# A nanobody interface on a YugN-like protein

The binder covers a patch of β-strands and an adjoining loop on a YugN-like family protein from *Paenibacillus*. Aromatic side chains mingle with charged ones on the strands, while the loop offers both nonpolar surface and exposed backbone. Nothing here was tested at the bench: structures and binding effects alike are computed.

Target: MIIDNTGLNGMTSDLAHLDESAEKLGFVRWQWEYYRATYDLKLEDRTNQADYFLRISTRAIEGKLESPDAVLAIESVYIGRATFPHGMEYESTIPQPIMNTANQRLQDLKALLA

Starting nanobody: QVQLVESGGGSVQAGGSLRLSCAASGYTASKYLTGWFRQAPGKEREGVAALLAPFDSAYYADSVKGRFTVSLDNAKNTVYLQMNSLKPEDTALYYCAAEEGGPLDFGDPKGYDYWGQGTQVTVSA

Predicted starting complex, target first:
């Protein structure tokens, strides 16, 4: 599920500041390529034994992800449910407590990047 | 160069236990997704378990839930599959695999970039 109207899409930051801000909020960076990174946060629903991942996709608009001075732009924010064997699933309804936590973390990240 | 080497396979009676090892080199298992797969004769390779190490999260096929446990020994860069209460239908060639970032395909073999050679598990009735 894509999360719209977060105020994050199009925001930019250097890699070092984005990493520090995201890590403070519990995100982990995945680096796929020289120019793309996804920041993931695990959100557990212990009641239903389900894991959700809040994912922030980014792209380097200046430099490469090897350099702390690279400038990244946030492209999209989305959330999915971890499933097995099919992987991340994005069509499930997200429980309101999980969505509330996701939105709070996104607003906290926005404030750190401002 | 990434290498994955499975070991610990063997023969056991139903109800028994085995622990498989996936020794990794050329990458740090604590930073990636590691999957366990199996293939029985005449069948397609299927996902068994996955460890998403950065989040300490494990996921299992319904057929092995409660019986199998995946874990990581950071010091040895080795992922384990503990298999308890084994059944004859668990008989298969077991593989470990690694996904280098991105889609988090857990139990879909098409999403994995690196594969071990496999270790045989045989469970007799």
């Amino acid at each position: 599920m894509i999360i719209d109207n977060t105020g994050l899409n199009g925001m930019t930051s250097d890699l070092a500041h984005l990493d520090e801000s995201a890590e403070k909020l519990g995100f982990v960076r995945w680096q796929w390529e020289y120019y793309r990174a996804t920041y993931d946060l695990k959100l557990e629903d212990r009641t239903n034994q389900a894991d959700y991942f809040l994912r922030i996709s980014t792209r380097a608009i200046e430099g490469k992800l090897e350099s702390p001075d690279a400038v990244l732009a946030i492209e999209s924010v989305y959330i999915g449910r971890a499933t097995f064997p099919h992987g991340m699933e994005y069509e499930s309804t997200i429980p309101q407590p999980i969505m509330n936590t996701a939105n709070q973390r996104l607003q906290d990240l926005k404030a750190l990047l401002a | 160069q990434v290498q994955l080497v499975e070991s610990g396979g063997g023969s056991v009676q139903a109800g028994g236990s085995l622990r498989l090892s996936c020794a990794a080199s050329g990458y740090t298992a604590s930073k990636y997704l590691t999957g366990w797969f199996r293939q029985a004769p005449g069948k397609e390779r299927e996902g068994v378990a996955a460890l998403l190490a950065p989040f300490d999260s494990a996921y299992y096929a319904d057929s092995v839930k409660g019986r199998f446990t995946v874990s990581l020994d950071n010091a040895k860069n080795t992922v384990y599959l503990q298999m308890n209460s084994l059944k004859p239908e668990d008989t298969a060639l077991y593989y470990c695999a690694a996904e280098e970032g991105g889609p988090l395909d857990f139990g879909d073999p098409k999403g994995y970039d690196y594969w071990g050679q496999g270790t045989q598990v045989t469970v007799s009735a």

Residues are numbered sequentially along each chain, without an antibody numbering scheme. Initially, the binder's CDR2 lies across the strands around target F53, and CDR3 runs from target W30 to the loop around F84. Each variant is made from, and compared with, the working design, the best so far. All changes are to the binder.

## CDR3 and the target loop

G102→V/G107→W replaces CDR3 glycines whose backbones hydrogen-bond to target R55 and P85, respectively. The pair is predicted to be very harmful. V102 keeps its bond and meets target W30; W107 covers target F84, P85 and H86 but trades the P85 bond for one to T83. CDR2 loses contacts, so the added bulk may shift the whole binder.

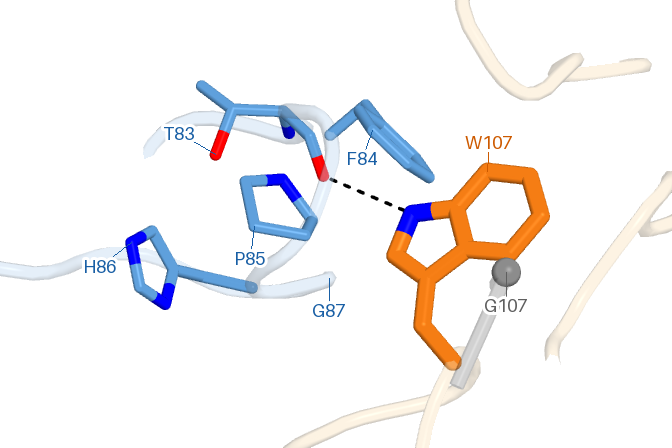
G107→W beside target T83 to G87, with the old side chain in gray, the new in orange and target residues in blue. These views use one predicted model apiece and draw its polar contacts as dashes; a bond that most other predictions lack is treated as absent in the text.

L104→M/D105→N alters a leucine resting on target W30, R55 and M88 and an aspartate grazing the target loop. It is predicted to be harmless, though no improvement. Methionine exchanges R55 for target D40 and F53 and keeps the backbone bond to M88, apparently an even trade. N105 remains peripheral.

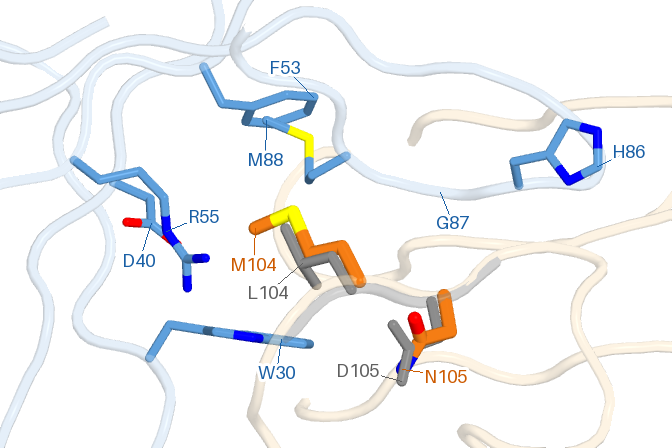
L104→M/D105→N with target W30, D40, F53, R55 and M88.

In F106→T/D108→G, the outgoing phenylalanine lies against target A82, F84, G87 and M88, and the aspartate bonds to P85 through its backbone. This variant is a poorer predicted binder. G108 preserves that bond, but T106 packs only against F84, despite a new hydrogen bond to target T83. Threonine is probably too small here.

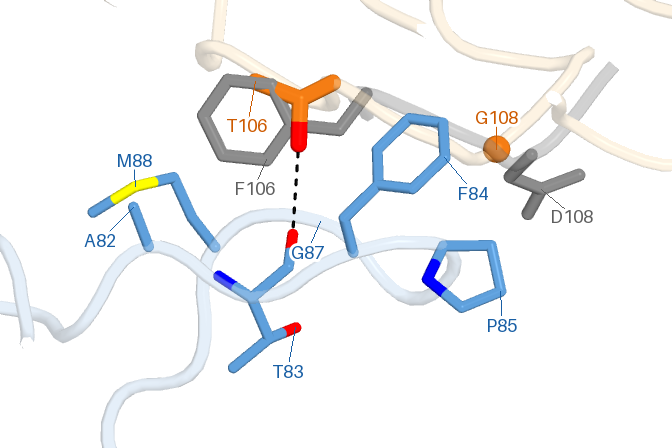
F106→T/D108→G along target A82 to M88.

K31→R/L104→E combines a CDR1 lysine at the fringe of target W30 with the leucine beside target R55. The combination is predicted to boost binding and becomes the working design. E104 forms a salt bridge with R55, hydrogen-bonds to target Y90 and retains the M88 backbone bond. Because R31 stays marginal, charge pairing is the likelier cause, although neither change is tried alone.

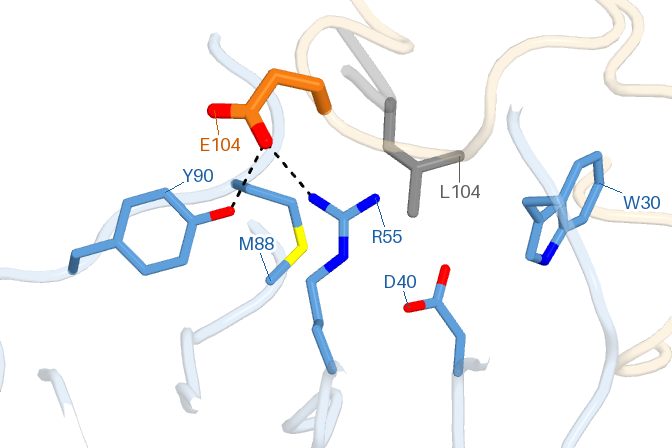
L104→E with target W30, D40, R55, M88 and Y90.

## CDR2 and the strand surface

F55→V/G107→D replaces the CDR2 ring spanning target V28, W30, D40, K42 and F53, and a glycine now only skimming the target loop. Predicted binding diminishes sharply. No reliable bound arrangement emerges, so new contacts cannot be read; a smaller side chain at 55 or a constrained backbone at 107 could be responsible.

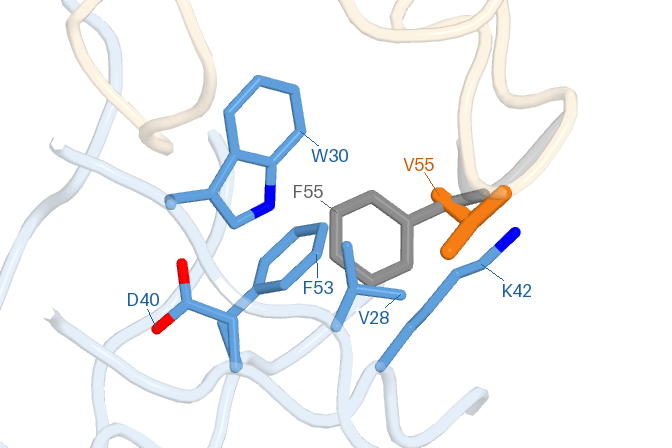
F55→V laid onto the earlier design's pose, with target V28, W30, D40, K42 and F53.

S57→L/F106→W changes a serine hydrogen-bonded to target K42 and the phenylalanine against target A82, T83, F84 and G87. The result is a much poorer predicted binder. Leucine touches K42 but cannot hydrogen-bond to it. Tryptophan reaches target M88 and bonds to the T83 backbone, yet binder P54 and Y59 lose contacts, suggesting that the larger residues disturb CDR2.

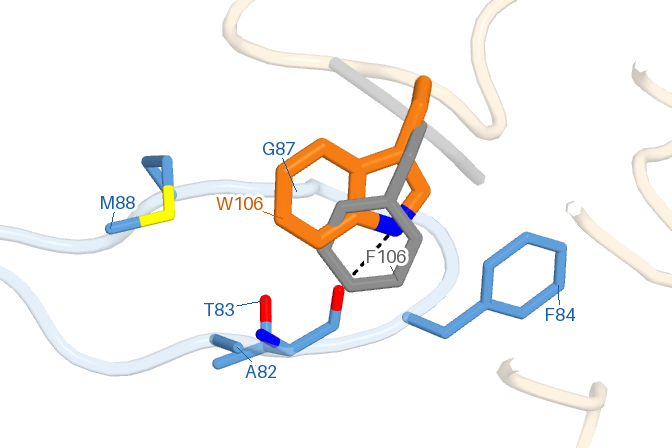
F106→W with target A82, T83, F84, G87 and M88.

Binder P54 sits on target V28 and W30, while Y59 hydrogen-bonds to target D51 and leans on A82 and F84. P54→A/Y59→R is predicted to be strongly harmful. Both replacements keep their neighbours, but the D51 hydrogen bond disappears, as does binder S57's bond to target K42. Proline's rigidity and tyrosine's hydroxyl-bearing ring may both matter.

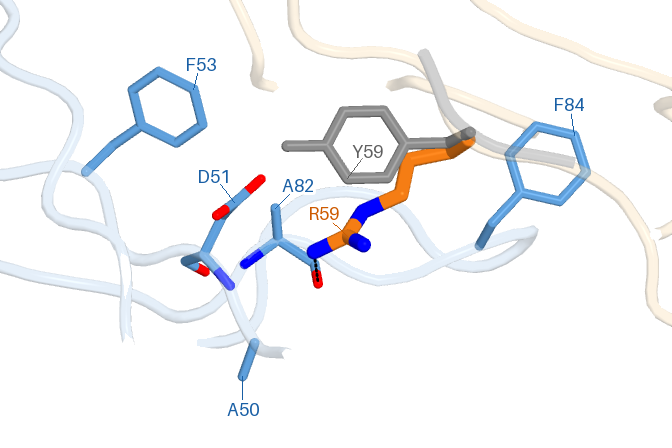
Y59→R with target A50, D51, F53, A82 and F84.

## Around target W30

R31→W/G101→S alters CDR1 and CDR3 residues that only brush target W30. It is predicted to diminish binding. W31 finds no stable partner, while S101 gains a backbone-mediated hydrogen bond to W30 and touches target W32. Binder L33, P54 and F55 all lose W30, which may outweigh the additions.

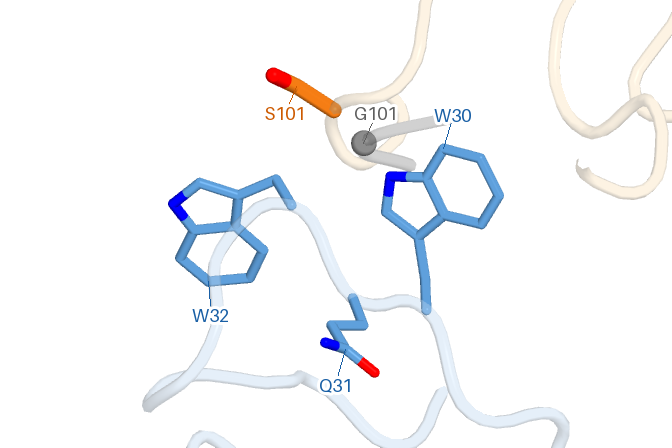
G101→S with target W30, Q31 and W32.

Y32→Q/F55→L replaces a CDR1 tyrosine at the edge of target W30 and the broadly engaged CDR2 phenylalanine. This too is a poorer predicted binder. Q32 stays peripheral, and L55 retains target V28, W30, D40 and F53 but loses K42. A flat ring plausibly spans these strands better than a branched side chain.

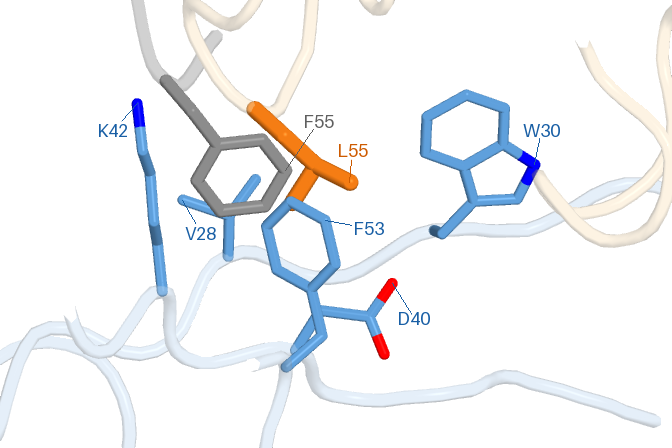
F55→L with target V28, W30, D40, K42 and F53.

With Y32→F/P54→F, the same tyrosine changes alongside the proline on target V28 and W30. The prediction is that the pair is harmful. F32 makes no lasting contact, F54 keeps only V28, and binder L33 and P103 also leave W30. A compact proline may fit this spot better than a protruding ring.

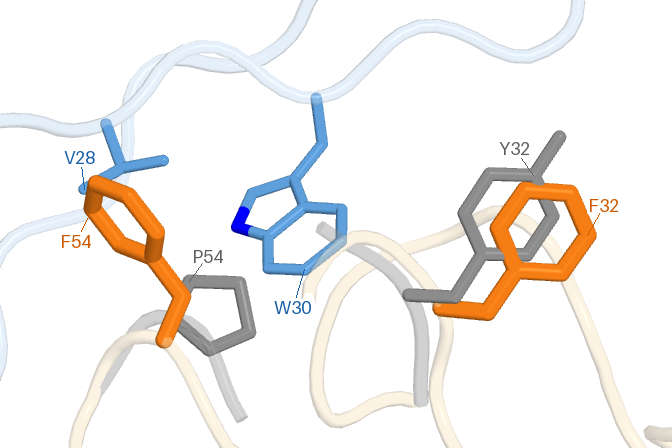
P54→F/Y32→F with target V28 and W30.

E104→H/D105→H replaces the glutamate paired with target R55 and Y90, and the aspartate near target H86 and G87. Predicted binding diminishes. H104 touches target W30 and M88 and hydrogen-bonds to D40, while H105 hardly engages. Losing the salt bridge and the Y90 bond is the likely cost.

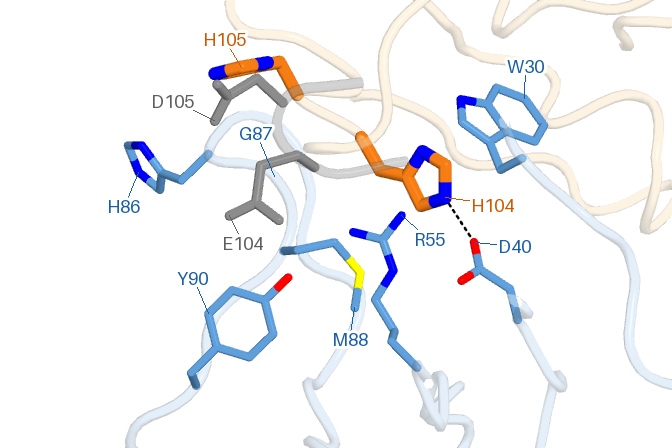
E104→H/D105→H with target W30, D40, R55, M88 and Y90.

P54→Y/G101→Q enlarges the proline on target V28 and W30 and the glycine skirting W30. The variant is a poorer predicted binder. Q101 reaches target W32, but Y54, like phenylalanine before it, holds V28 and loses W30, again suggesting a poor fit for aromatic rings.

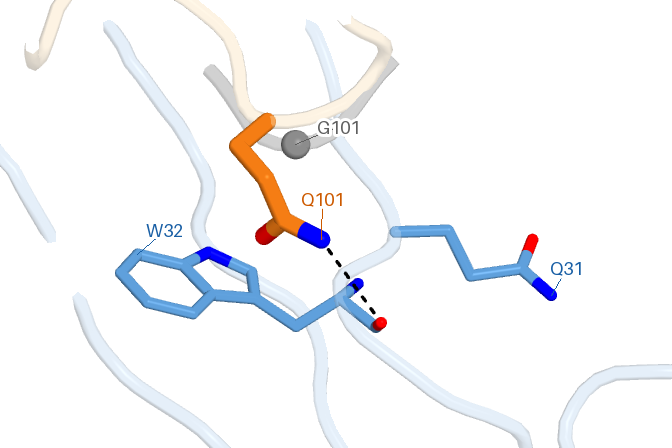
G101→Q with target Q31 and W32.

A50→L/G101→L changes a CDR2 alanine touching target F84 together with that same glycine. It is predicted to be harmful. L50 still meets F84, but the binder's framework residue A61 no longer does, perhaps through crowding. L101 merely grazes target W30, Q31 and W32.

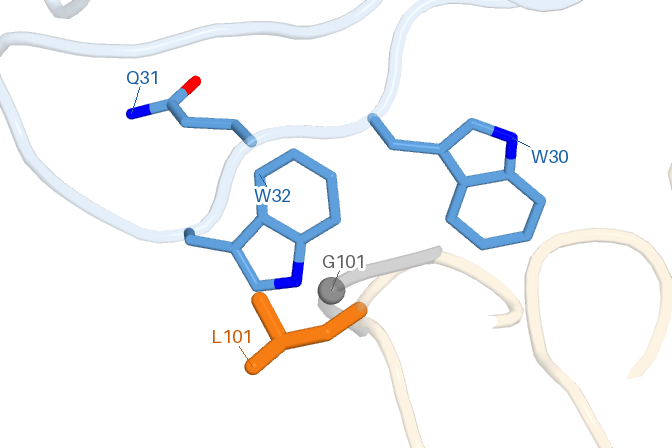
G101→L with target W30, Q31 and W32.

## Between target F53 and the loop

L52→I/D108→L alters a CDR2 leucine against target F53 and the aspartate whose backbone bonds to target P85. Together they are predicted to be helpful, and both join the working design. I52 touches target W30 as well as F53. L108 lies against target P85 and H86, and the P85 backbone bond passes to binder G107. Better nonpolar packing at either site could explain the gain.

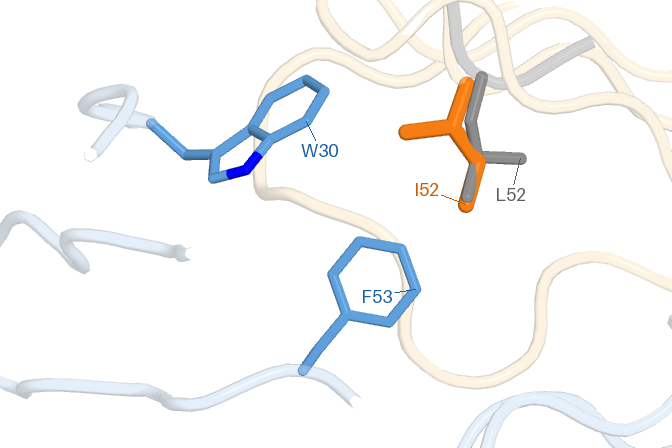
L52→I with target W30 and F53.

I52→D/Y59→R puts charges in place of that isoleucine and of the tyrosine contacting target D51, A82 and F84. The variant is predicted to diminish binding greatly. R59 forms a salt bridge with D51 but loses A82, and D52 largely withdraws from W30 and F53. A carboxylate probably suits those aromatic rings badly, and the new ion pair does not compensate.

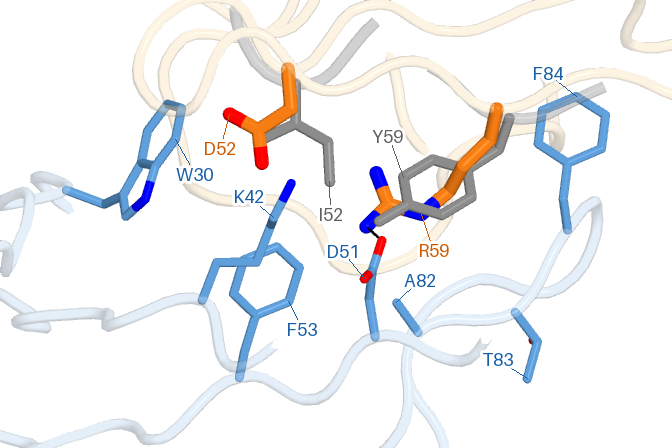
Y59→R/I52→D with target W30, D51, F53, A82 and F84.

A50→Q/P103→M replaces the alanine beside target F84 and a CDR3 proline on target W30 and M88. A far poorer predicted binder results. M103 trades M88 for target D40 and F53, while binder I52 loses F53, as though displaced. Q50 touches F84 but, as with leucine, binder A61 loses that contact.

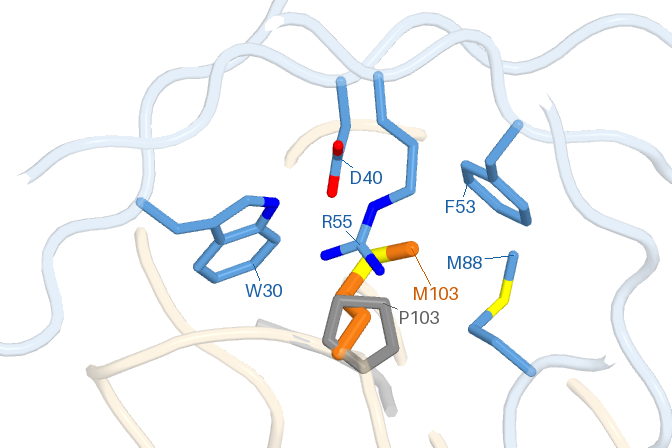
P103→M with target W30, D40, F53, R55 and M88.

E104→M/D105→S again changes the glutamate bonded to target R55, M88 and Y90 and its loosely engaged neighbour. The pair is predicted to be harmful. M104 lies among target W30, D40, F53 and M88 without any of those polar bonds, and S105 remains marginal. Nonpolar contact seems a weaker use of position 104 than charge pairing.

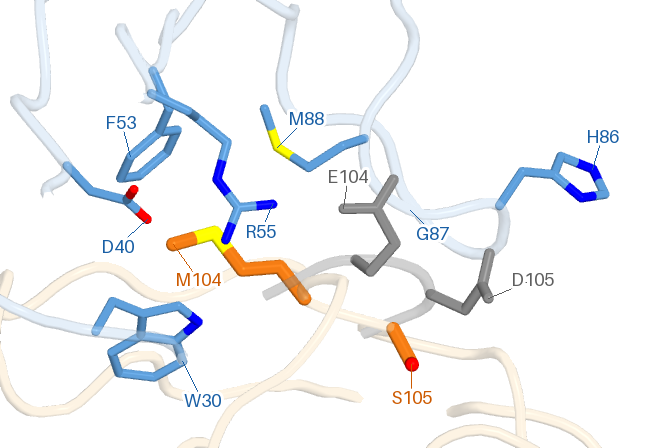
E104→M/D105→S with target W30, D40, F53, R55 and M88.

## What the surface asks of a binder

The best design overall carries K31→R/L52→I/L104→E/D108→L. It is a far better predicted binder than the starting nanobody, and its interface is modelled with confidence.

Final nanobody: QVQLVESGGGSVQAGGSLRLSCAASGYTASRYLTGWFRQAPGKEREGVAALIAPFDSAYYADSVKGRFTVSLDNAKNTVYLQMNSLKPEDTALYYCAAEEGGPEDFGLPKGYDYWGQGTQVTVSA

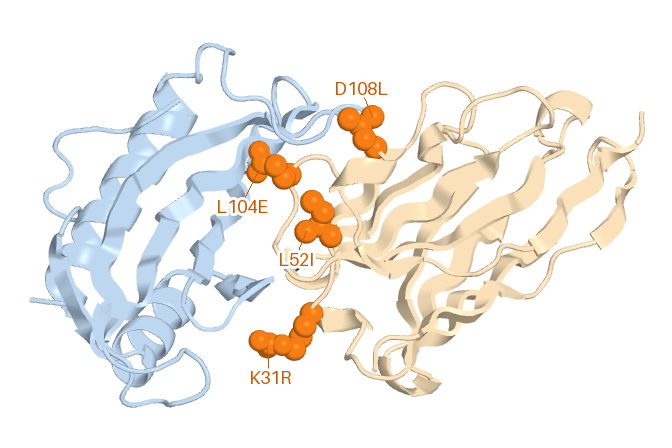
The final complex, with the target in pale blue, the binder in pale orange and side chains differing from the start as orange spheres.

Since every variant combines changes, preferences at single positions are inferences. On the strands, the predictions favor isoleucine at binder position 52 against target W30 and F53, proline at 54 and 103, and phenylalanine at 55. They also favor matched polar groups: binder S57 for target K42, Y59 for target D51, and above all E104 for target R55 and Y90. Along the target loop, they favor binder F106 against F84, G107 bonding to the P85 backbone, and a nonpolar L108 over P85 and H86.

They argue against enlarging binder A50 or the glycines at 101, 102 and 107, and against aspartate at 52 or arginine at 59. Additional contacts are no guarantee of better predicted binding, especially when neighbouring residues lose theirs.